# Side-chain preferences of a minibinder against an XRE-family regulator

The site on this target mixes carboxylates, which are costly to strip of water, with tyrosine rings and aliphatic side chains that favor burial. A binder has to accommodate both within a small area. The target is an XRE-family helix-turn-helix transcriptional regulator from Catenuloplanes, and the 81-residue minibinder meets it with helices 1 and 3. All structures and binding outcomes here are computed, not measured.

Target sequence: MEPIVGGSKEAVQVGHVIRTARRARGWSQSRLIDRLRRQAAEEEYRHVLPSDESFKAMVSRWENGHKVPDINYRGLLCRVLAVEPSDLGLGGS

Starting binder: PTYADRLKAAQQSLRRRAKSRGASPAALRRIRALARRYVRILRARLRRAERRGRDSPENLDLILFNTHADFVRQVRQILAQ

The predicted pose of the binder on its target:
């Protein structure tokens, strides 16, 4: 329903997984970003994350299927959303 | 702060944690040398992105994030043995 425009089939599928998992938790995109920042701080990524404005734009583009999250962000997403790596395209190959 | 300043801050945080958790002096020296190398790698990646016209704030932030992720993976290997 939501992803309509121009992303790859992978981007659309990954975006759907992210949005669905976020919504299942009742989280806004801002809440997801807050959780991603907390997880990143535990993993020593605090200083290298973008501003809240940039981060919100990134999450929106991911969920709408406009961009595939980078592999390192997909790892972080799996840990925060408790989704399987394969659901975000991180399969064994 | 510059992208390099942000990378250095993240590296210093990781190094302080490694020291507090008992990393050997030799491991800490290796981590420090690796940190200097990754600052050079970051700068090269940023210059390349600028030369290619791919220097949107979103892309430069991604370059910073991924460069630090590479560094973290290497540090974990040093600390594992």
């Amino acid at each position: 329903m939501e992803p309509i425009v121009g992303g790859s089939k992978e981007a659309v599928q990954v975006g759907h997984v992210i949005r669905t998992a976020r919504r299942a938790r009742g989280w806004s995109q801002s809440r997801l970003i807050d959780r991603l920042r907390r997880q990143a701080a535990e993993e020593e990524y605090r200083h290298v994350l973008p501003s809240d404005e940039s981060f919100k734009a990134m999450v929106s583009r991911w969920e709408n299927g406009h961009k595939v999250p980078d592999i390192n962000y997909r790892g972080l997403l799996c840990r925060v959303l408790a989704v399987e790596p394969s659901d975000l395209g991180l399969g064994g190959s | 702060p510059t992208y390099a300043d942000r990378l250095k801050a993240a590296q210093q945080s990781l190094r302080r944690r490694a020291k507090s958790r008992g990393a050997s002096p030799a491991a800490l020296r290796r981590i420090r040398a690796l940190a200097r190398r990754y600052v050079r790698i970051l700068r090269a990646r940023l210059r390349r992105a600028e030369r290619r016209g791919r220097d949107s704030p979103e892309n430069l932030d991604l370059i910073l994030f991924n460069t630090h992720a590479d560094f973290v993976r290497q540090v974990r290997q040093i600390l594992a043995q």

Each trial is compared with the reference, the best design up to that point. Replacements are always in the binder, and target residues are identified as such.

## Helix 3 and its neighbors on helix 1

Trial 1, R76->F, replaces a helix 3 arginine that has no steady contact with the target. Computed binding is essentially unchanged, and the starting design remains the reference. The phenylalanine finds no partner either, suggesting that this position lies outside the interface.

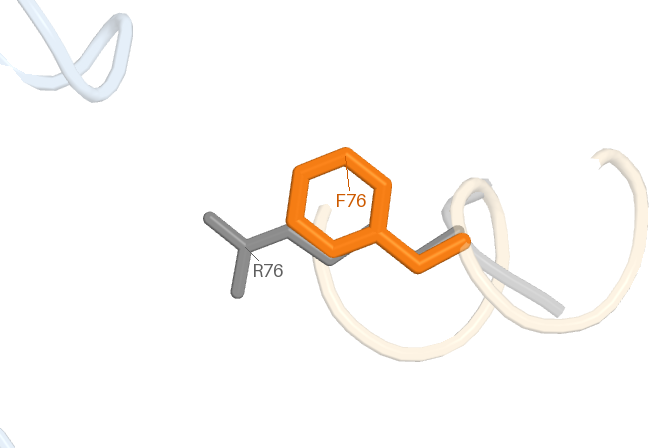
R76->F, with the old side chain gray and the new one orange; target residues, blue in these close-ups, are too distant to appear. These views use one predicted model apiece and draw its polar contacts as dashes; only those that persist from model to model count as bonds in the text.

Trial 2 is L14->M + N66->A + H68->S. L14 rests on target E44, N66 hydrogen-bonds to target D70 and N72, and H68 bonds to the target E44 backbone while covering Y45 and V48. The set is predicted to diminish binding sharply and yields no reliable complex. Shortening two helix 3 side chains plausibly removes too much contact.

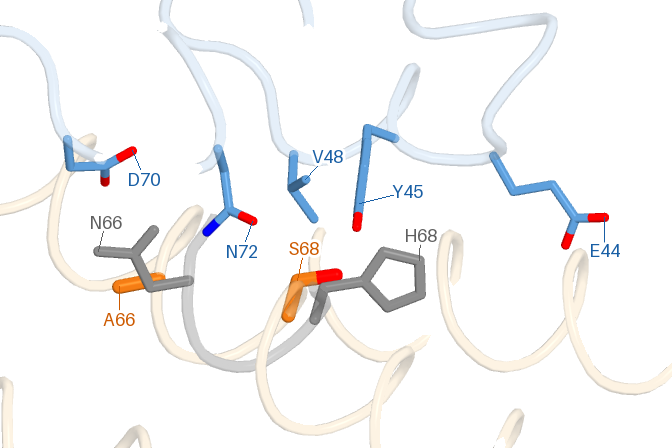
H68->S and N66->A near target E44, Y45, V48, D70 and N72.

In trial 3, R6->L + L64->A, the arginine being replaced bonds to the backbone of target H47 and L49, and the leucine lies against target V48. Computed binding goes down steeply, leaving the pose uncertain. Either change could be responsible, since leucine's side chain cannot donate hydrogen bonds and alanine covers less of the valine.

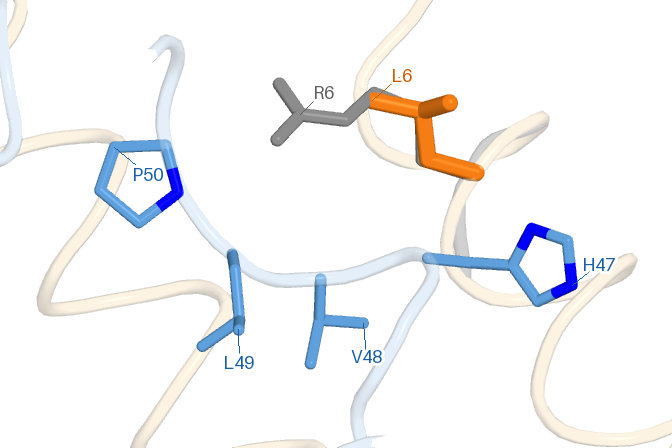
R6->L, overlaid on the reference pose, beside target H47, V48, L49 and P50.

Trial 4, L14->Y + L64->K + H68->L, alters the side chains that cover target E44, V48 and Y45. It is computed to be strongly unfavorable, with no dependable placement of the binder. A charged lysine beside the nonpolar valine is one possible cause among the three.

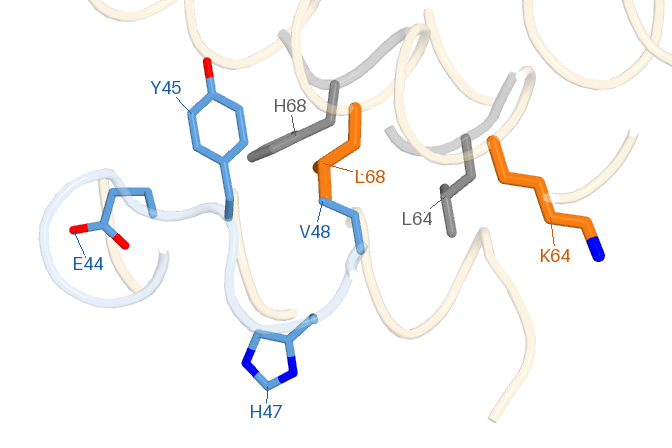
H68->L and L64->K, overlaid on the reference pose, near target E44, Y45 and V48.

Trial 5 combines N66->R + A69->M. N66 bonds to target D70 and N72, and A69 touches target Y45 and N72. Computed binding holds about level, so neither replacement is kept. R66 lies against D70 and forms a salt bridge with it, while M69 keeps the alanine's partners. The new ion pair may simply offset the lost hydrogen bonds.

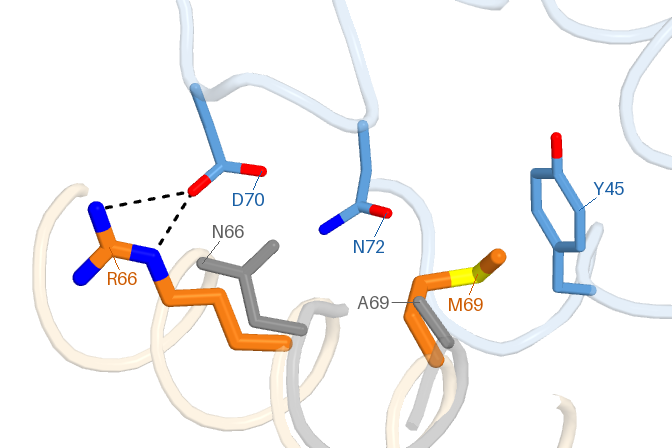
A69->M and N66->R with target Y45, D70 and N72.

Trial 6 is A10->Q + L14->V + R73->L, at positions that respectively touch target H47, touch target E44 and hydrogen-bond to target N72. The combination is predicted to diminish binding greatly, and no convincing pose emerges. Glutamine may crowd the target, valine is a poor helix former, and leucine gives up a hydrogen bond; their effects cannot be separated.

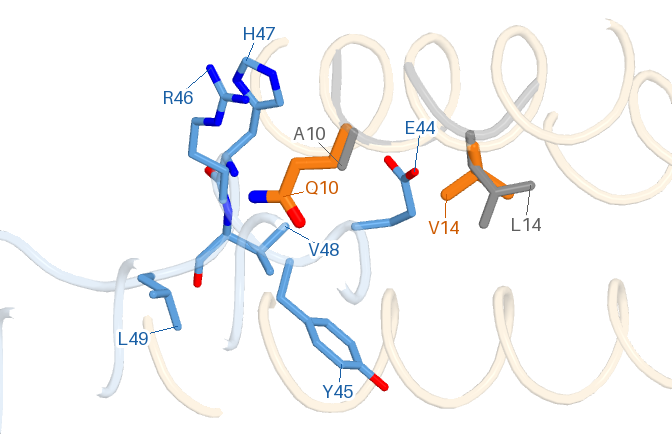
A10->Q and L14->V, overlaid on the reference pose, along target residues E44 to L49.

## The surface around target E44 and Y45

Trial 7 pairs H68->F + A69->M. Both original residues touch target Y45, with H68 also reaching target V48 and the E44 backbone, and A69 reaching target N72. Computed binding goes down markedly. The packing partners persist, but the backbone hydrogen bond disappears. Because M69 is tolerated in trial 5, suspicion falls on F68, whose larger, rigid ring may fit poorly.

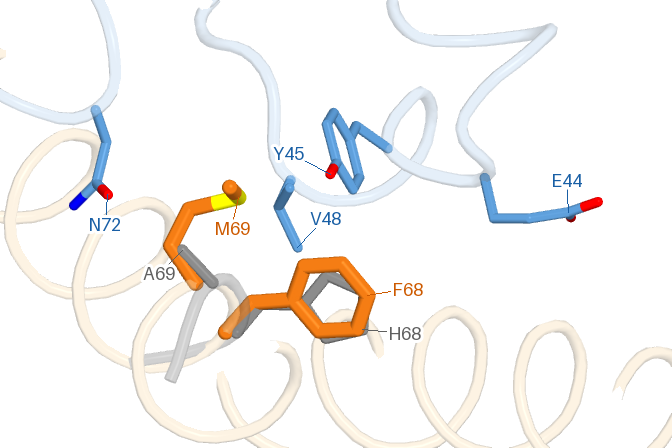
H68->F and A69->M beside target E44, Y45, V48 and N72.

Trial 8, N66->R + H68->M, replaces the hydrogen-bonding partners of target D70, N72 and the E44 backbone. The pair is predicted to boost binding and becomes the reference. R66 forms its salt bridge to D70, and M68 lies across target Y45 and V48. The backbone bond is evidently dispensable in this setting, and flexible methionine may conform to the surface better than a ring, although neither replacement is tested alone.

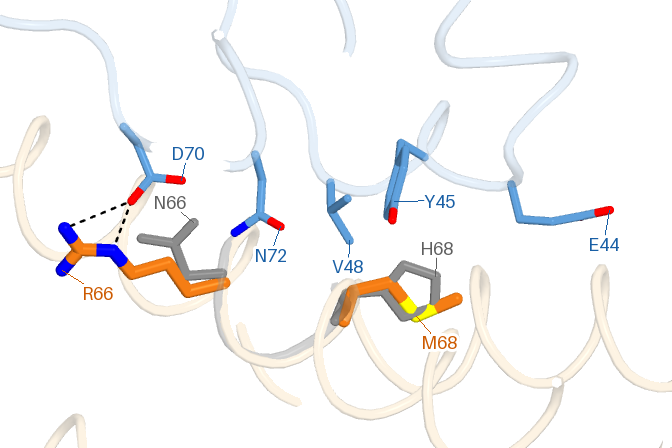
H68->M and N66->R with target E44, Y45, V48, D70 and N72.

Trial 9 makes L14->F + R17->K + A69->M. L14 and R17 flank target E44, with R17 forming a salt bridge to it and bonding to the target E42 backbone; A69 meets target Y45 and N72. Computed binding goes up, and all three are carried forward. F14 and K17 stay against E44, the salt bridge survives, and M69 retains both partners. Binder S13 regains a hydrogen bond to E44 seen in the starting design, while binder A10 leaves target H47. Fuller coverage by the larger nonpolar side chains could explain the gain.

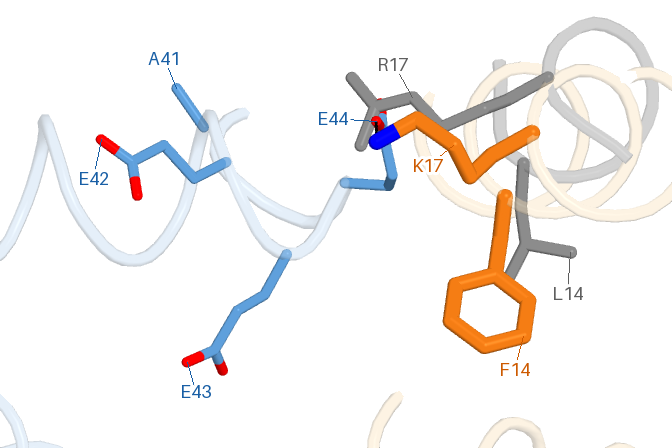
R17->K and L14->F beside target A41, E42, E43 and E44.

Trial 10, A10->K, lengthens a side chain that now sits against target Y45. This single replacement is computed to be highly unfavorable, and the complex is no longer reliably modelled. The space probably suits only a small residue, which is consistent with the glutamine variant in trial 6.

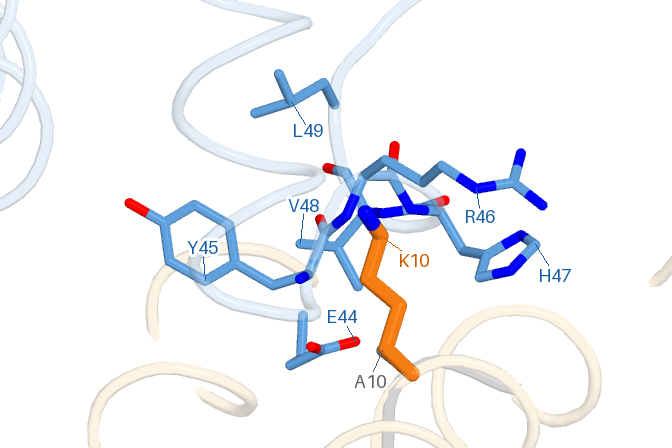
A10->K, overlaid on the reference pose, along target residues E44 to L49.

In trial 11, M68->E puts a carboxylate where methionine covers target Y45 and V48. Computed binding goes down drastically, with no well-defined pose. Burying a negative charge on this largely nonpolar surface, close to target E44, is likely to be costly.

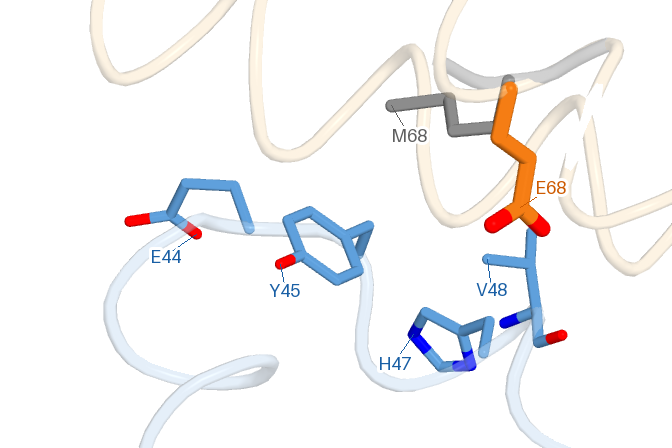
M68->E, overlaid on the reference pose, near target E44, Y45, H47 and V48.

## Target H47 to L49 and D70 to Y73

Trial 12 is R6->H + L62->A. R6 bonds to the backbone of target H47 and L49, and L62 rests on target D70. The pair is predicted to diminish binding substantially. H6 reaches only H47, A62 has no lasting contact, and binder R66 loses both its packing and its salt bridge with D70. The shorter side chains appear to loosen two separate parts of the interface.

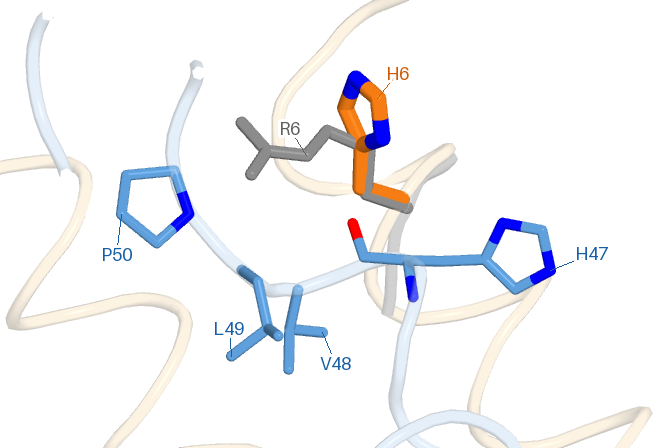
R6->H beside target H47, V48, L49 and P50.

Trial 13, R73->K, exchanges the arginine that hydrogen-bonds to target N72. Computed binding barely moves, and the reference keeps R73. The lysine makes no steady contact, so that bond probably contributes little.

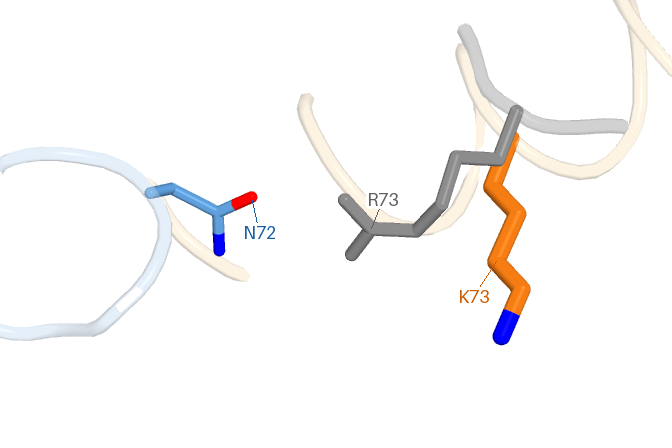
R73->K near target N72.

Trial 14 applies E58->Q + L64->R + F65->W. E58 forms a salt bridge with target R61, L64 covers target V48, and F65 nestles among target Y45, L49, N72 and Y73. The set is computed to be very unfavorable and gives no trustworthy pose. An oversized ring, a charge beside the valine and the loss of an ion pair could each contribute.

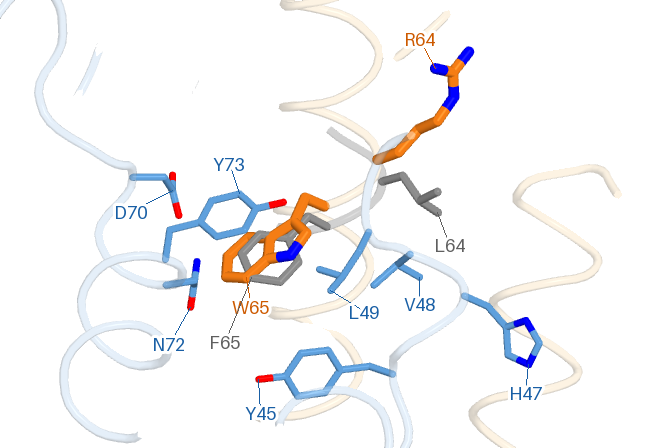
F65->W and L64->R, overlaid on the reference pose, among target Y45, V48, L49, N72 and Y73.

Trial 15, E58->A + L62->F, changes the partners of target R61 and D70. Computed binding goes down by a wide margin. A58 loses the salt bridge, and although F62 still touches D70, binder R66 no longer lies against that aspartate. The ring may displace the arginine, but the missing charge at 58 may also matter.

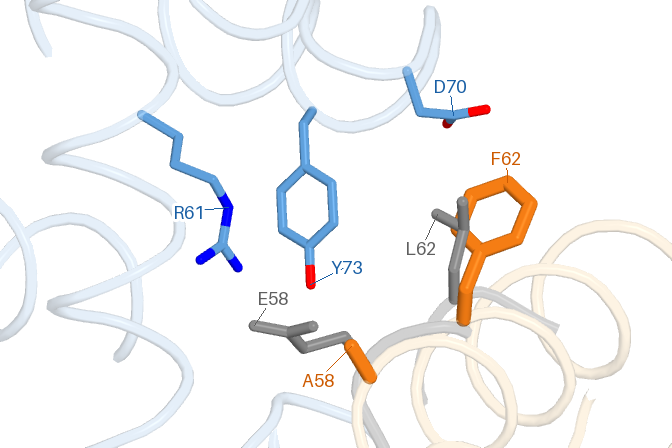
L62->F and E58->A with target R61, D70 and Y73.

In trial 16, L64->T + F65->Y + R73->H, the original residues cover target V48, fill the space between target Y45, L49, N72 and Y73, and bond to N72, respectively. These replacements are predicted to diminish binding severely, and the binder's position becomes uncertain. Since the R73 bond seems expendable, the new hydroxyl groups at two packing positions are the likelier cause.

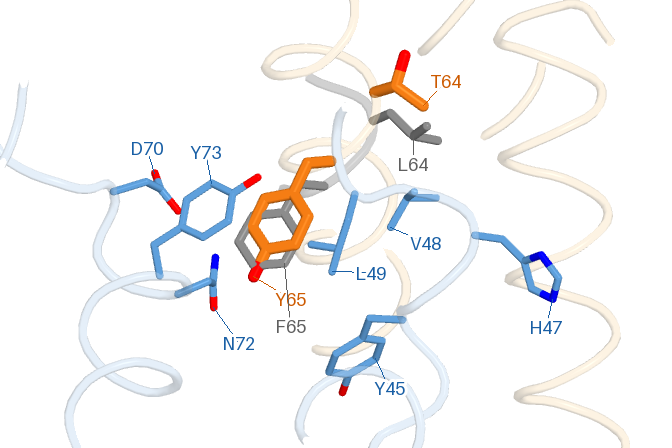
F65->Y and L64->T among target Y45, V48, L49, N72 and Y73.

Trial 17, L7->I, changes a helix 1 leucine that only grazes target V48. It is computed to be favorable and joins the reference. Isoleucine makes similarly marginal contact, so the contacts do not explain the gain.

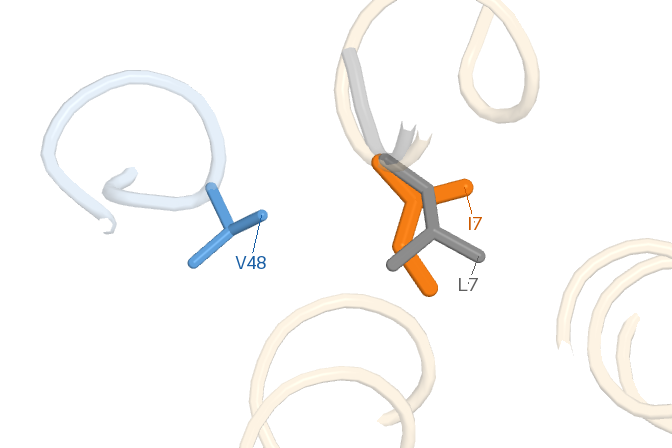
L7->I near target V48.

Trial 18, F65->V, removes the ring lying among target Y45, L49, N72 and Y73. Computed binding goes down sharply, and no credible complex remains. Valine is probably too short to span these residues, and as the only replacement it shows how much the prediction depends on position 65.

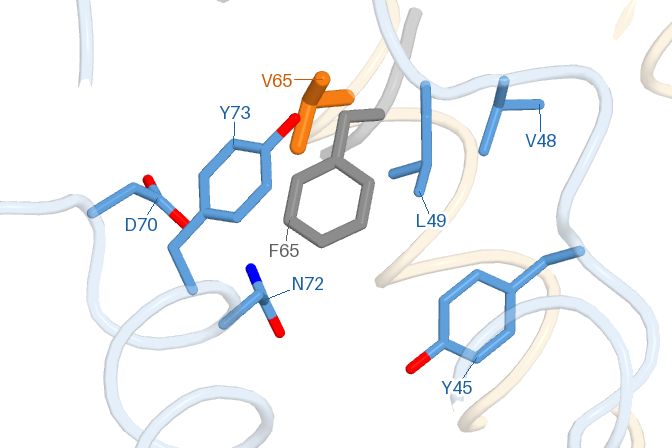
F65->V, overlaid on the reference pose, among target Y45, V48, L49, D70, N72 and Y73.

## What the target asks of a binder

The best design comes from trial 17 and carries L7->I + L14->F + R17->K + N66->R + H68->M + A69->M. Its interface is modelled with confidence, and its predicted binding is far stronger than that of the starting design.

Final binder: PTYADRIKAAQQSFRRKAKSRGASPAALRRIRALARRYVRILRARLRRAERRGRDSPENLDLILFRTMMDFVRQVRQILAQ

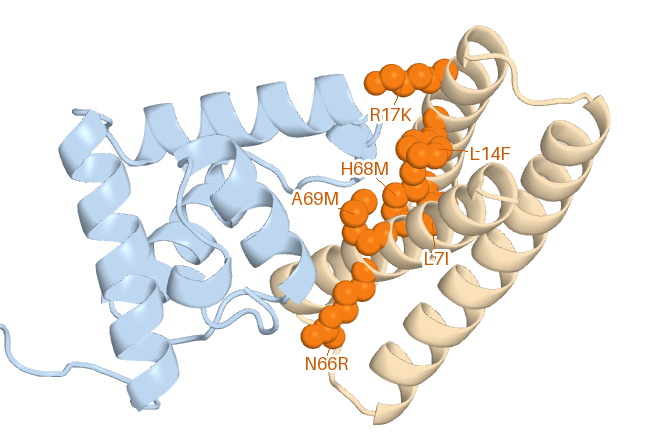
The final complex, with the target pale blue, the binder pale orange and the side chains that differ from the start as orange spheres.

The predictions favor a nonpolar center on binder helix 3: phenylalanine at 65 among target Y45, L49, N72 and Y73, leucine at 64 over target V48, and methionines at 68 and 69 against target Y45. On helix 1 they favor a small residue at 10 and isoleucine over leucine at 7.

Around that center, the favored design places R6 on the target H47 and L49 backbone, surrounds target E44 with S13, F14 and K17, and meets target D70 with L62 and R66. These preferences rest on combined replacements and are less certain individually. Binder positions 73 and 76 appear permissive.

The clearest things to avoid are lysine at 10, glutamate at 68 and a small side chain such as valine at 65. Combined replacements also caution against phenylalanine at 68, shortening R6, resizing L62, removing the charge at 58, and making L64 smaller or polar.